Designing a nanobody against CKL_1410

The target is CKL_1410, a UPF0102 protein from Clostridium kluyveri. The site spans one face of a helix and the neighbouring loop and strands.

Target sequence: MHSFNKDIGSLGEDIAKNYLNQIGYTVLERNFRCKVGEIDIIGKDGDYICFIEVKSRYGKLYGNPCESVNYPKRLKIYKAANIYMLRKKLFKFNFRFDVIEIIFNTYNDVPSIKLIKDAFQI

Starting nanobody: QVQLVESGGGLVQAGGTLKLSCAASGSISSILYLAWYRQAPGKQRELVASILVGTYTKYADSVKGRFTISKDNAENTLYLRMNSLKPEDTAVYYCKAARFTPNGELEYWGQGTQVTVSS

Predicted starting complex, target first:
């Protein structure tokens, strides 16, 4: 059995950061936490401040390839995003919620990456 | 554009040690995936070891505990240290690099270096 020396959640976040930088995002912060919620990655894509949810899974878990972020989770992300925008005084930027899915599989050593810009709204 | 050149192969007796090098023409610090593959005569190319995002390593079962993959960002070089070599490790060893673009995965291969393990 071949396995990585770290859990797939942490690996997925590292992959997501690397990919986002390569495609032109500026990664501003990771693992932002406040009393009302948390955000995996905060980045900038042009004029947008992007609040990015990272979803990691093994490919052998073929169900819904990209599960939607449920409403309670979306609300927590939205509240945390507002706190971040206020603390950083980012009023002049639009904001957006993105989802990035990292799929590990047994047939390819390189995981599949799927970025969904503007994946949900409140 | 990444060019990869392997070196360090050769003839070694069983139980011996070799260290393979793969020199890259560009920076490897941002490369998502770096790996060593091998191909024995009449067999398919197989994964030996890989590094994902610079920290996460994976090994084929046949080499686990004997081989060590590593990289040196300052030297732009990927390494494979091979201990306790066996005749079944005889193969051409290839270096691979891969990174993602919005249009998919870009992969780069070296030309290979021969490793021969005699009994």
């Amino acid at each position: 059995m071949h396995s990585f020396n770290k859990d797939i959640g942490s690996l997925g976040e590292d992959i997501a950061k690397n990919y986002l930088n390569q495609i032109g995002y500026t990664v501003l912060e990771r693992n932002f936490r406040c009393k009302v919620g948390e955000i995996d990655i905060i980045g900038k894509d042009g004029d947008y401040i992007c609040f990015i949810e990272v979803k990691s899974r093994y490919g052998k878990l073929y169900g819904n390839p990209c599960e939607s972020v449920n409403y309670p989770k979306r609300l927590k992300i939205y509240k945390a995003a507002n706190i971040y925008m206020l603390r950083k005084k980012l009023f002049k930027f639009n904001f957006r919620f993105d989802v990035i899915e990292i799929i590990f599989n047994t047939y390819n050593d390189v995981p599949s990456i799927k970025l969904i810009k503007d994946a949900f709204q409140i | 554009q990444v060019q990869l050149v392997e070196s360090g192969g050769g003839l070694v007796q069983a139980g011996g040690t070799l260290k393979l090098s793969c020199a890259a023409s560009g920076s490897i610090s941002s490369i998502l995936y770096l790996a060593w593959y091998r191909q024995a005569p009449g067999k398919q190319r197989e994964l030996v070891a890989s590094i994902l995002v610079g920290t996460y390593t994976k090994y084929a079962d046949s080499v686990k505990g004997r081989f060590t993959i590593s990289k040196d960002n300052a030297e732009n070089t990927l390494y494979l240290r091979m201990n306790s070599l066996k005749p079944e490790d005889t193969a051409v060893y290839y270096c691979k690099a891969a990174r993602f673009t919005p249009n998919g995965e870009l992969e780069y291969w070296g030309q290979g270096t021969q490793v021969t393990v005699s009994s």

All structures and binding outcomes here are computed from modelled interfaces, not measured. Numbering runs sequentially along each chain, without an antibody scheme. Each round makes substitutions in the binder and compares the variant with the reference, the best design so far.

Round 1. Does predicted binding rise after Tyr33→Lys and Tyr56→Gln? Result: No, it falls. In the reference, Tyr33 in CDR1 lies against target Asp109 and Val110, hydrogen bonding to the aspartate. Tyr56 in CDR2 covers target Phe4 and Leu11 and hydrogen bonds to Lys6 and Asp14. Losing both rings probably costs packing, although the variant cannot be placed reliably.

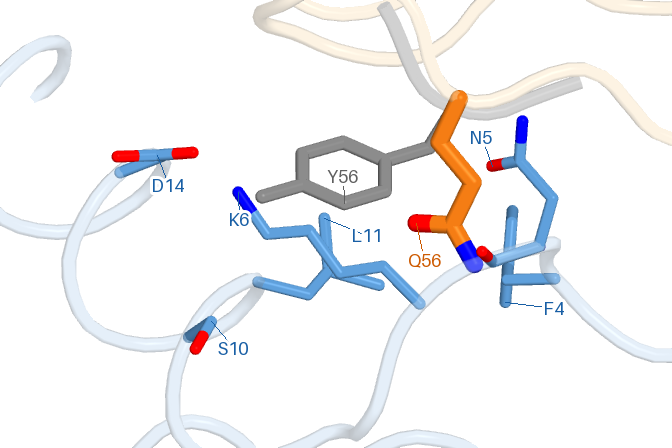
Tyr56→Gln is overlaid on the earlier pose, with the old side chain gray, the new one orange, and target residues including Leu11 and Asp14 blue. Each close-up shows one of several predicted models, with close polar atoms joined by dashes; only those that persist from model to model count as bonds in the text.

Round 2. Would I regret ordering Tyr33→Ile with Phe100→Ile? Result: Not really; predicted binding is about the same, and the reference stays. Ile33 loses the hydrogen bond but still touches target Asp109 and Val110. In CDR3, Ile100 trades contact with target Tyr19 for Pro111 and a backbone hydrogen bond to Gln22. Binder Lys58 also bonds to the backbone of target Asn108, so gains may offset losses.

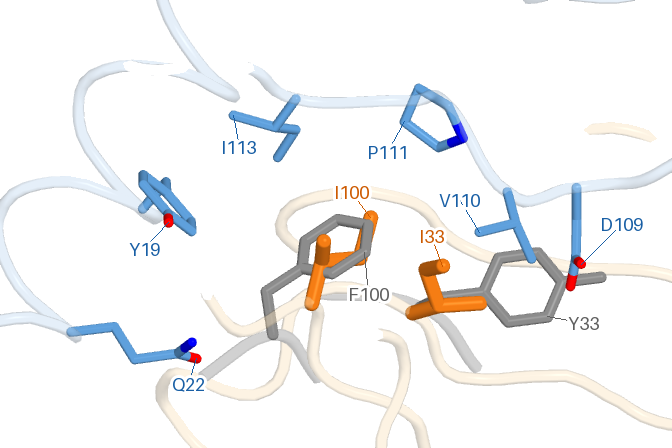
Phe100→Ile and Tyr33→Ile are shown with target Tyr19, Gln22, Asp109 and Val110.

Round 3. Is the Ser30→Tyr, Thr57→Asn variant predicted to bind more strongly than the reference? Result: No, more weakly. Ser30 in CDR1 makes a backbone hydrogen bond to target Gln22, while Thr57 in CDR2 only grazes target Ser3 through Asn5. The variant's position is uncertain, and these contacts do not explain the decline.

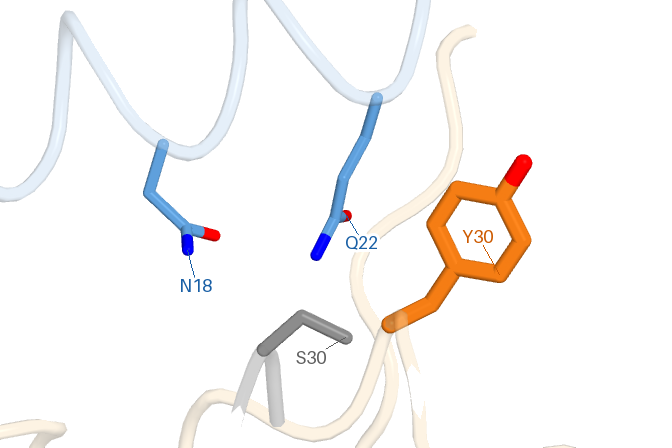
Ser30→Tyr is overlaid on the earlier pose beside target Asn18 and Gln22.

Round 4. Does modelled binding rise after Tyr56→Glu and Lys58→His? Result: No, it falls. Tyr56 hydrogen bonds to target Asp14, and its CDR2 neighbour Lys58 forms a salt bridge with target Asp109. No dependable pose emerges for the variant, but adding negative charge and removing positive charge plausibly suits these aspartates poorly.

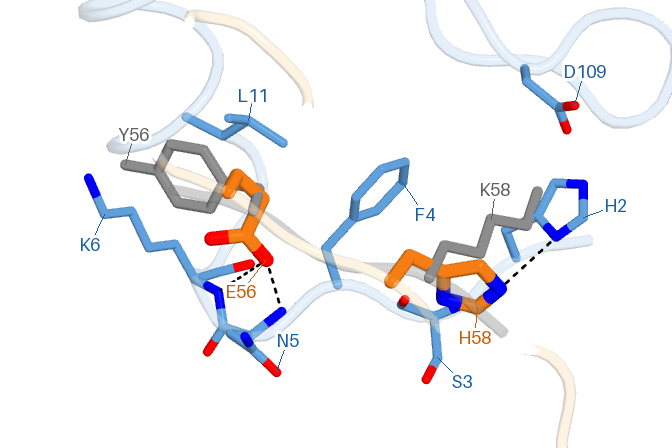
Tyr56→Glu and Lys58→His appear with target Phe4, Lys6, Leu11 and Asp109.

Round 5. Would I regret ordering Phe100→Tyr with Pro102→Ile? Result: No, predicted binding improves greatly, and this becomes the reference. Tyr100 keeps the ring's contacts with target Tyr19 and Ile113, exchanges Val110 for Ile15, and adds a hydrogen bond to the backbone of Pro111. Ile102, also in CDR3, meets target Ile23 as proline does. The added hydroxyl may anchor the ring in this largely nonpolar patch, though neither substitution is tested alone.

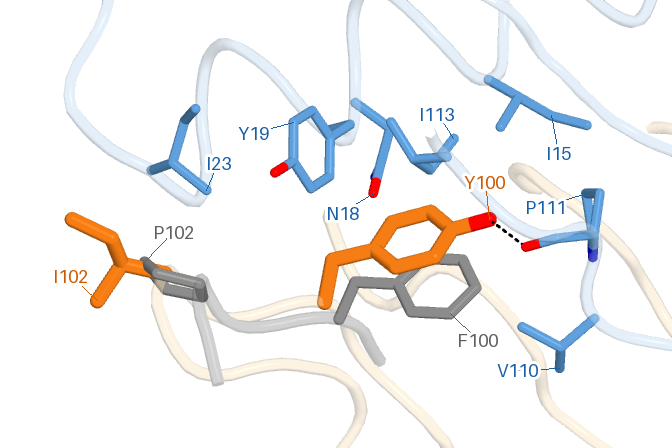
Phe100→Tyr and Pro102→Ile are shown with target Tyr19, Ile23, Pro111 and Ile113.

Round 6. Is the Tyr100→Phe, Ile102→Leu variant a stronger predicted binder than the reference? Result: No, it is far weaker. Phe100 returns to its original contacts and loses the hydrogen bond to target Pro111, while Leu102 still rests on target Ile23. The missing hydroxyl seems the likelier cause, and a bond gained between binder Ser30 and target Gln22 does not compensate.

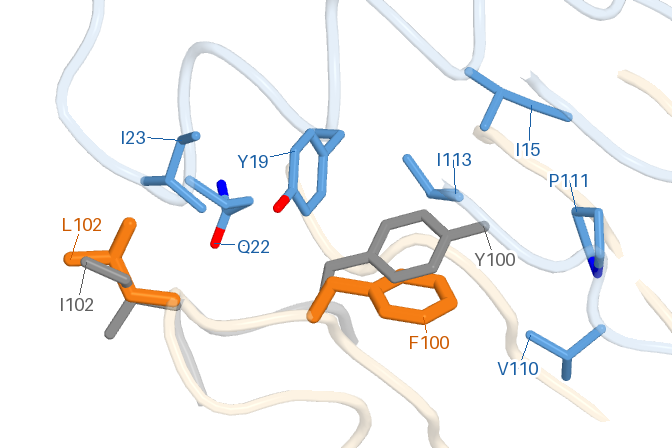
Tyr100→Phe and Ile102→Leu appear with target Tyr19, Ile23, Pro111 and Ile113.

Round 7. Does computed binding rise after Leu32→Lys and Tyr33→Phe? Result: No, it falls sharply. Leu32 in CDR1 nestles among target Ile15, Asn18 and Val110, and Tyr33 lies against target Asp109 and Val110. Burying lysine's charge in a partly hydrophobic spot could be costly, but the variant has no trustworthy pose and the two effects cannot be separated.

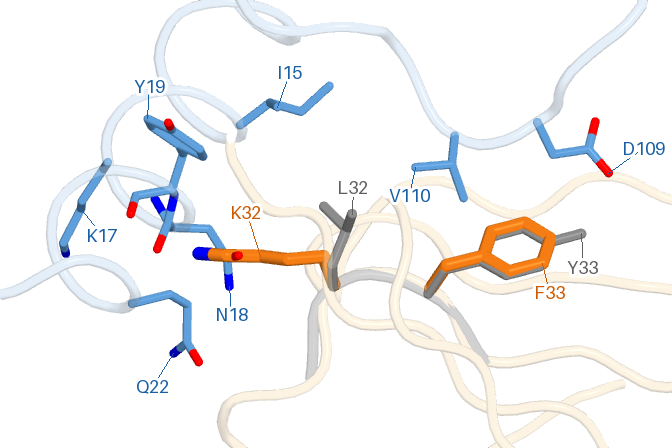
Leu32→Lys and Tyr33→Phe are overlaid on the earlier pose near target Ile15, Asn18, Asp109 and Val110.

Round 8. Would I regret ordering Leu32→Thr with Glu105→Gly? Result: Probably; predicted binding gets much worse. The variant's placement is unresolved. Smaller, more polar threonine may fail to fill leucine's place by target Ile15 and Val110. Glu105 only brushes the target around Pro111, although glycine there could loosen CDR3.

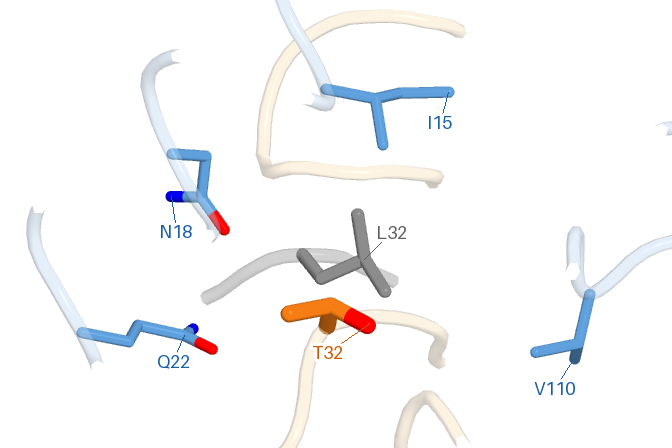
Leu32→Thr is shown with target Ile15, Asn18, Gln22 and Val110.

Round 9. Is the Ala98→Val, Glu105→Ser variant expected to bind more strongly than the reference? Result: Yes, and both substitutions are carried forward. Val98 in CDR3 presses against target Val110, which alanine scarcely reaches, while Ser105 makes no lasting contact. Packing also rearranges elsewhere, with binder Leu32 reaching target Tyr19 and framework Leu47 reaching target Asp109. Better hydrophobic filling may explain the gain, but removing glutamate's charge could contribute.

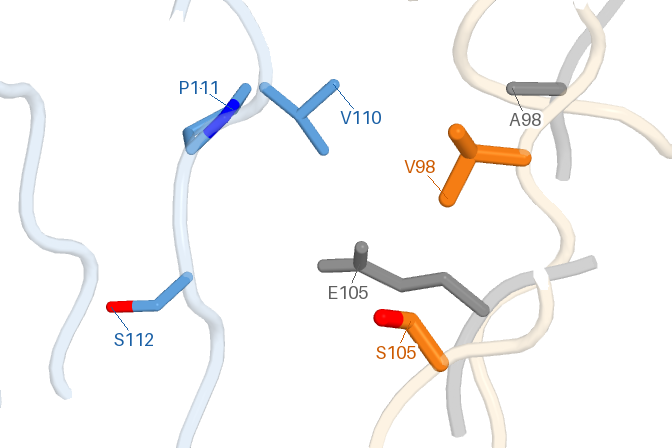
Ala98→Val and Glu105→Ser appear with target Val110, Pro111 and Ser112.

Round 10. Does predicted binding rise after Ser50→Gly and Lys96→Arg? Result: No, it falls. Ser50 in CDR2 hydrogen bonds to target Asp109, and glycine gives up that contact. At the base of CDR3, Lys96 skims target Val110, and arginine merely skims Asp109. The lost serine bond may matter, even though binder Tyr37 gains one to the same aspartate.

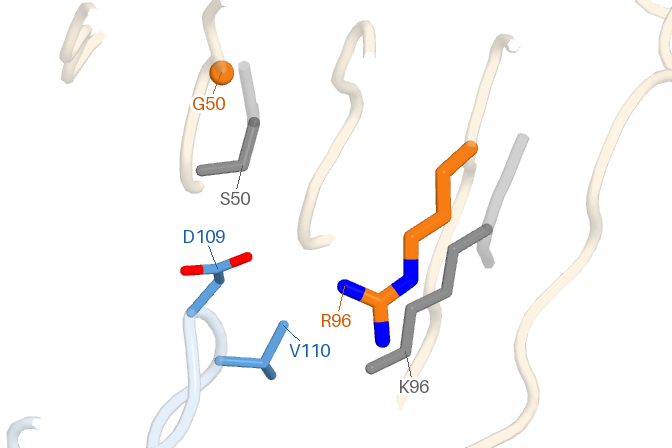
Lys96→Arg and Ser50→Gly are shown with target Asp109 and Val110.

Round 11. Would I regret ordering Tyr56→Ser with Lys96→Trp? Result: Probably; modelled binding gets far worse. Ser56 hydrogen bonds to target Asn5 but abandons tyrosine's hold on Leu11 and Asp14. Trp96 gains packing against target Val110, while binder Leu47 and Ser50 lose their contacts with target Asp109. Both the missing ring and a disturbed fit at the loop could be responsible.

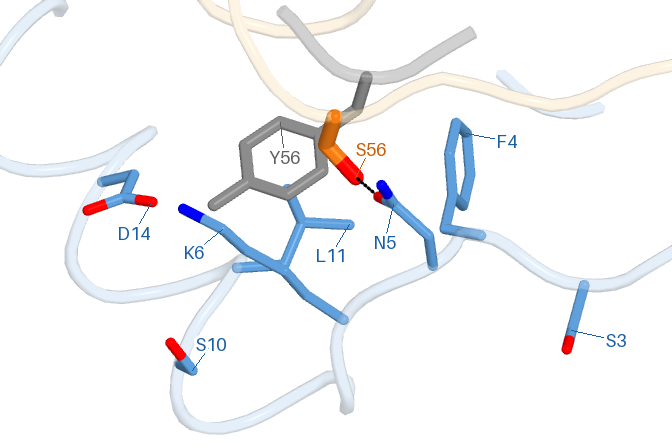
Tyr56→Ser appears with target Asn5, Leu11 and Asp14.

Round 12. Is the Tyr33→Asn, Arg99→Leu variant a stronger predicted binder than the reference? Result: No, it is much weaker. Asn33 bonds to the backbone of target Asp109 but lacks tyrosine's packing against Asp109 and Val110. Binder Tyr37 picks up contact with that aspartate, yet the Ser50 hydrogen bond and Lys58 salt bridge to it disappear. Neither residue at CDR3 position 99 steadily touches the target, so the disrupted network is the likelier explanation.

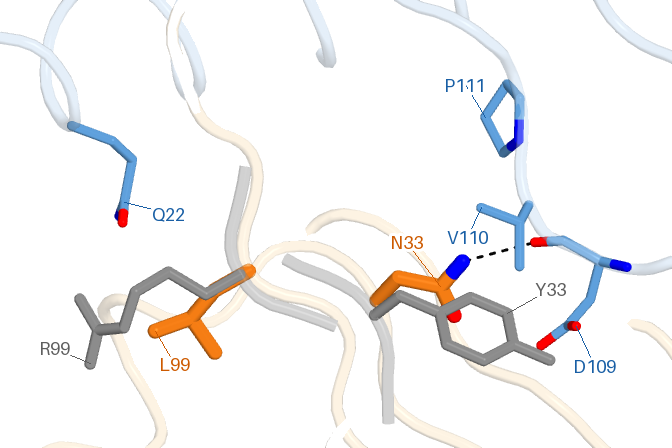
Tyr33→Asn and Arg99→Leu are shown with target Gln22, Asp109, Val110 and Pro111.

Round 13. Does computed binding rise after Thr55→Asp and Ile102→Leu? Result: No, it stays about flat, and the reference stands. Position 55 in CDR2, previously without a steady partner, gains a backbone hydrogen bond to target Asn5. Leu102 swaps packing against target Ile23 for a backbone bond to Tyr19. Leucine's apparent acceptability here suggests that the decline in round 6 comes mainly from position 100.

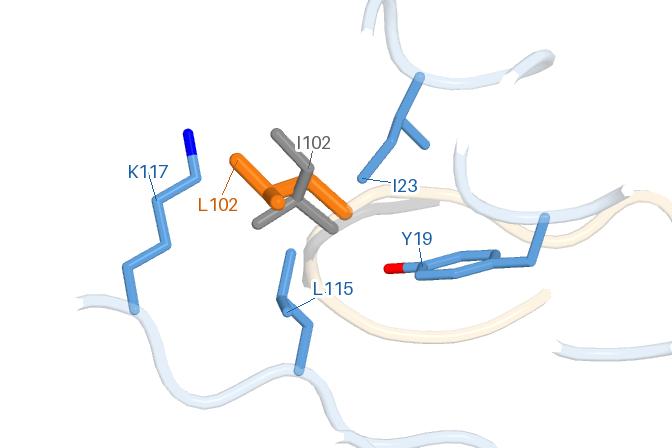
Ile102→Leu appears with target Tyr19, Ile23, Leu115 and Lys117.

Round 14. Would I regret ordering Tyr56→Leu with Tyr100→Leu? Result: Probably; predicted binding gets worse. Leu56 retains target Leu11 but loses Asp14, and Leu100 retains target Tyr19 and Ile113 but loses Pro111. Both tyrosine hydrogen bonds vanish and the binder shifts, suggesting that hydrophobic contact alone cannot replace this pair.

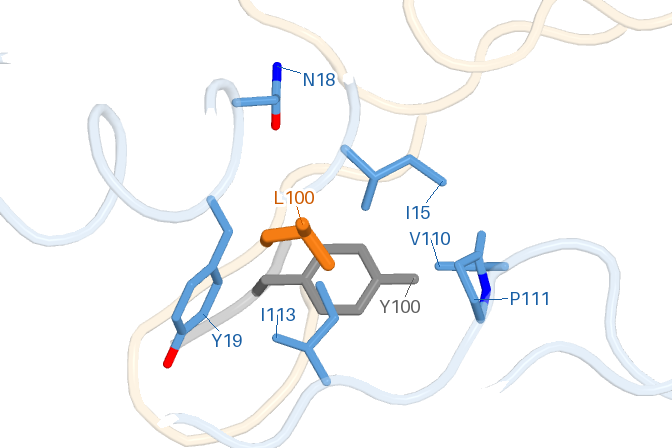
Tyr100→Leu is shown with target Tyr19, Pro111 and Ile113.

Round 15. Is the Tyr33→Arg, Leu52→Lys variant expected to bind more strongly than the reference? Result: No, more weakly. In the reference, Leu52 in CDR2 sits among target Leu11, Ile15 and Pro111, while Tyr33 covers target Asp109 and Val110. The variant docks differently, with both new side chains forming salt bridges to target Asp109 and the lysine bonding to the backbones of target Asn105 and Asn108. These polar gains apparently do not repay the lost packing.

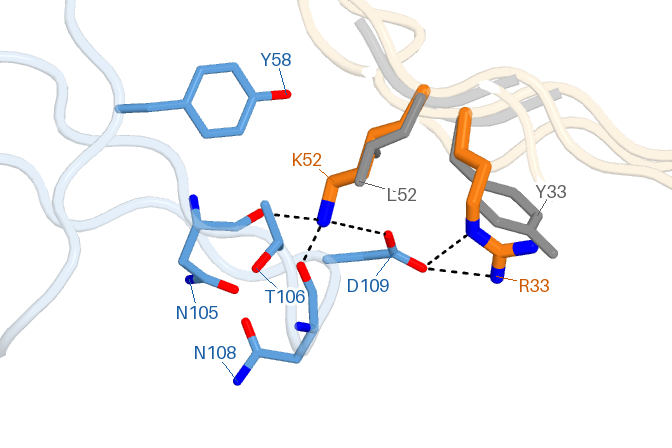
Leu52→Lys and Tyr33→Arg appear near target Asn105, Asn108 and Asp109, with the old binder overlaid on the new pose.

Round 16. Does predicted binding rise after Leu32→Gln and Tyr100→Trp? Result: No, it falls. Gln32 leaves leucine's partners, target Asn18 and Tyr19, to touch and hydrogen bond with Gln22. Trp100 keeps tyrosine's packing partners and adds target Ile15, but lacks the bond to Pro111. A larger ring may not make up for that bond, though the glutamine could also be at fault.

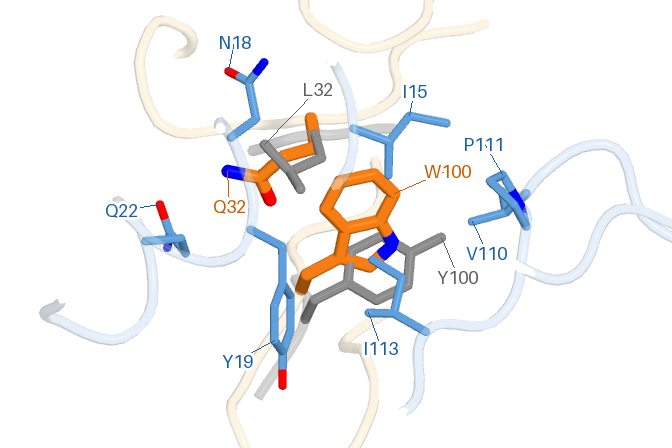
Tyr100→Trp and Leu32→Gln are shown with target Ile15, Tyr19, Gln22 and Pro111.

The best design overall comes from round 9. It carries Ala98→Val, Phe100→Tyr, Pro102→Ile and Glu105→Ser, has a confidently modelled interface, and is predicted to bind far better than the starting nanobody.

Final sequence: QVQLVESGGGLVQAGGTLKLSCAASGSISSILYLAWYRQAPGKQRELVASILVGTYTKYADSVKGRFTISKDNAENTLYLRMNSLKPEDTAVYYCKAVRYTINGSLEYWGQGTQVTVSS

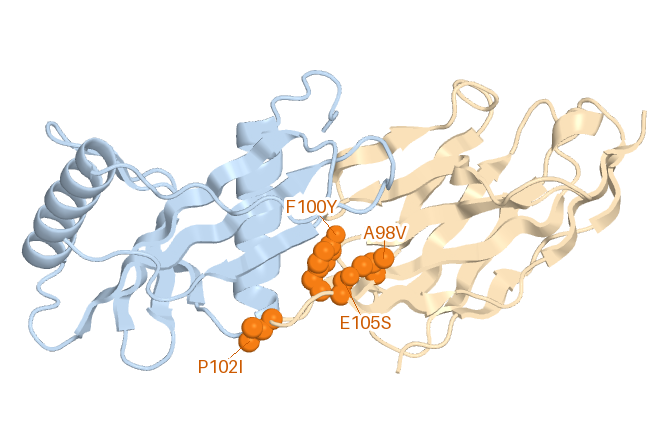
The final complex shows the target in pale blue, the binder in pale orange, and side chains that differ from the start as orange spheres.

What does this target want from a binder? The predictions favor hydrophobic packing combined with well-placed hydrogen bonds. Binder Tyr100 supplies both, lying against target Tyr19 and Ile113 while bonding to the Pro111 backbone, and binder Tyr56 does likewise at target Leu11 and Asp14. Aliphatic side chains suit binder positions 32, 52, 98 and 102, which meet target Tyr19, Ile15, Val110 and Ile23, respectively. Around target Asp109, the favored arrangement combines a side chain that packs well at binder position 33, a hydrogen bond from Ser50 and a salt bridge from Lys58.

Because the substitutions come in pairs, individual preferences remain inferences. The predictions nonetheless argue against replacing Tyr56 or Tyr100, making position 32 polar, or trading the packing at positions 33 and 52 for extra charge.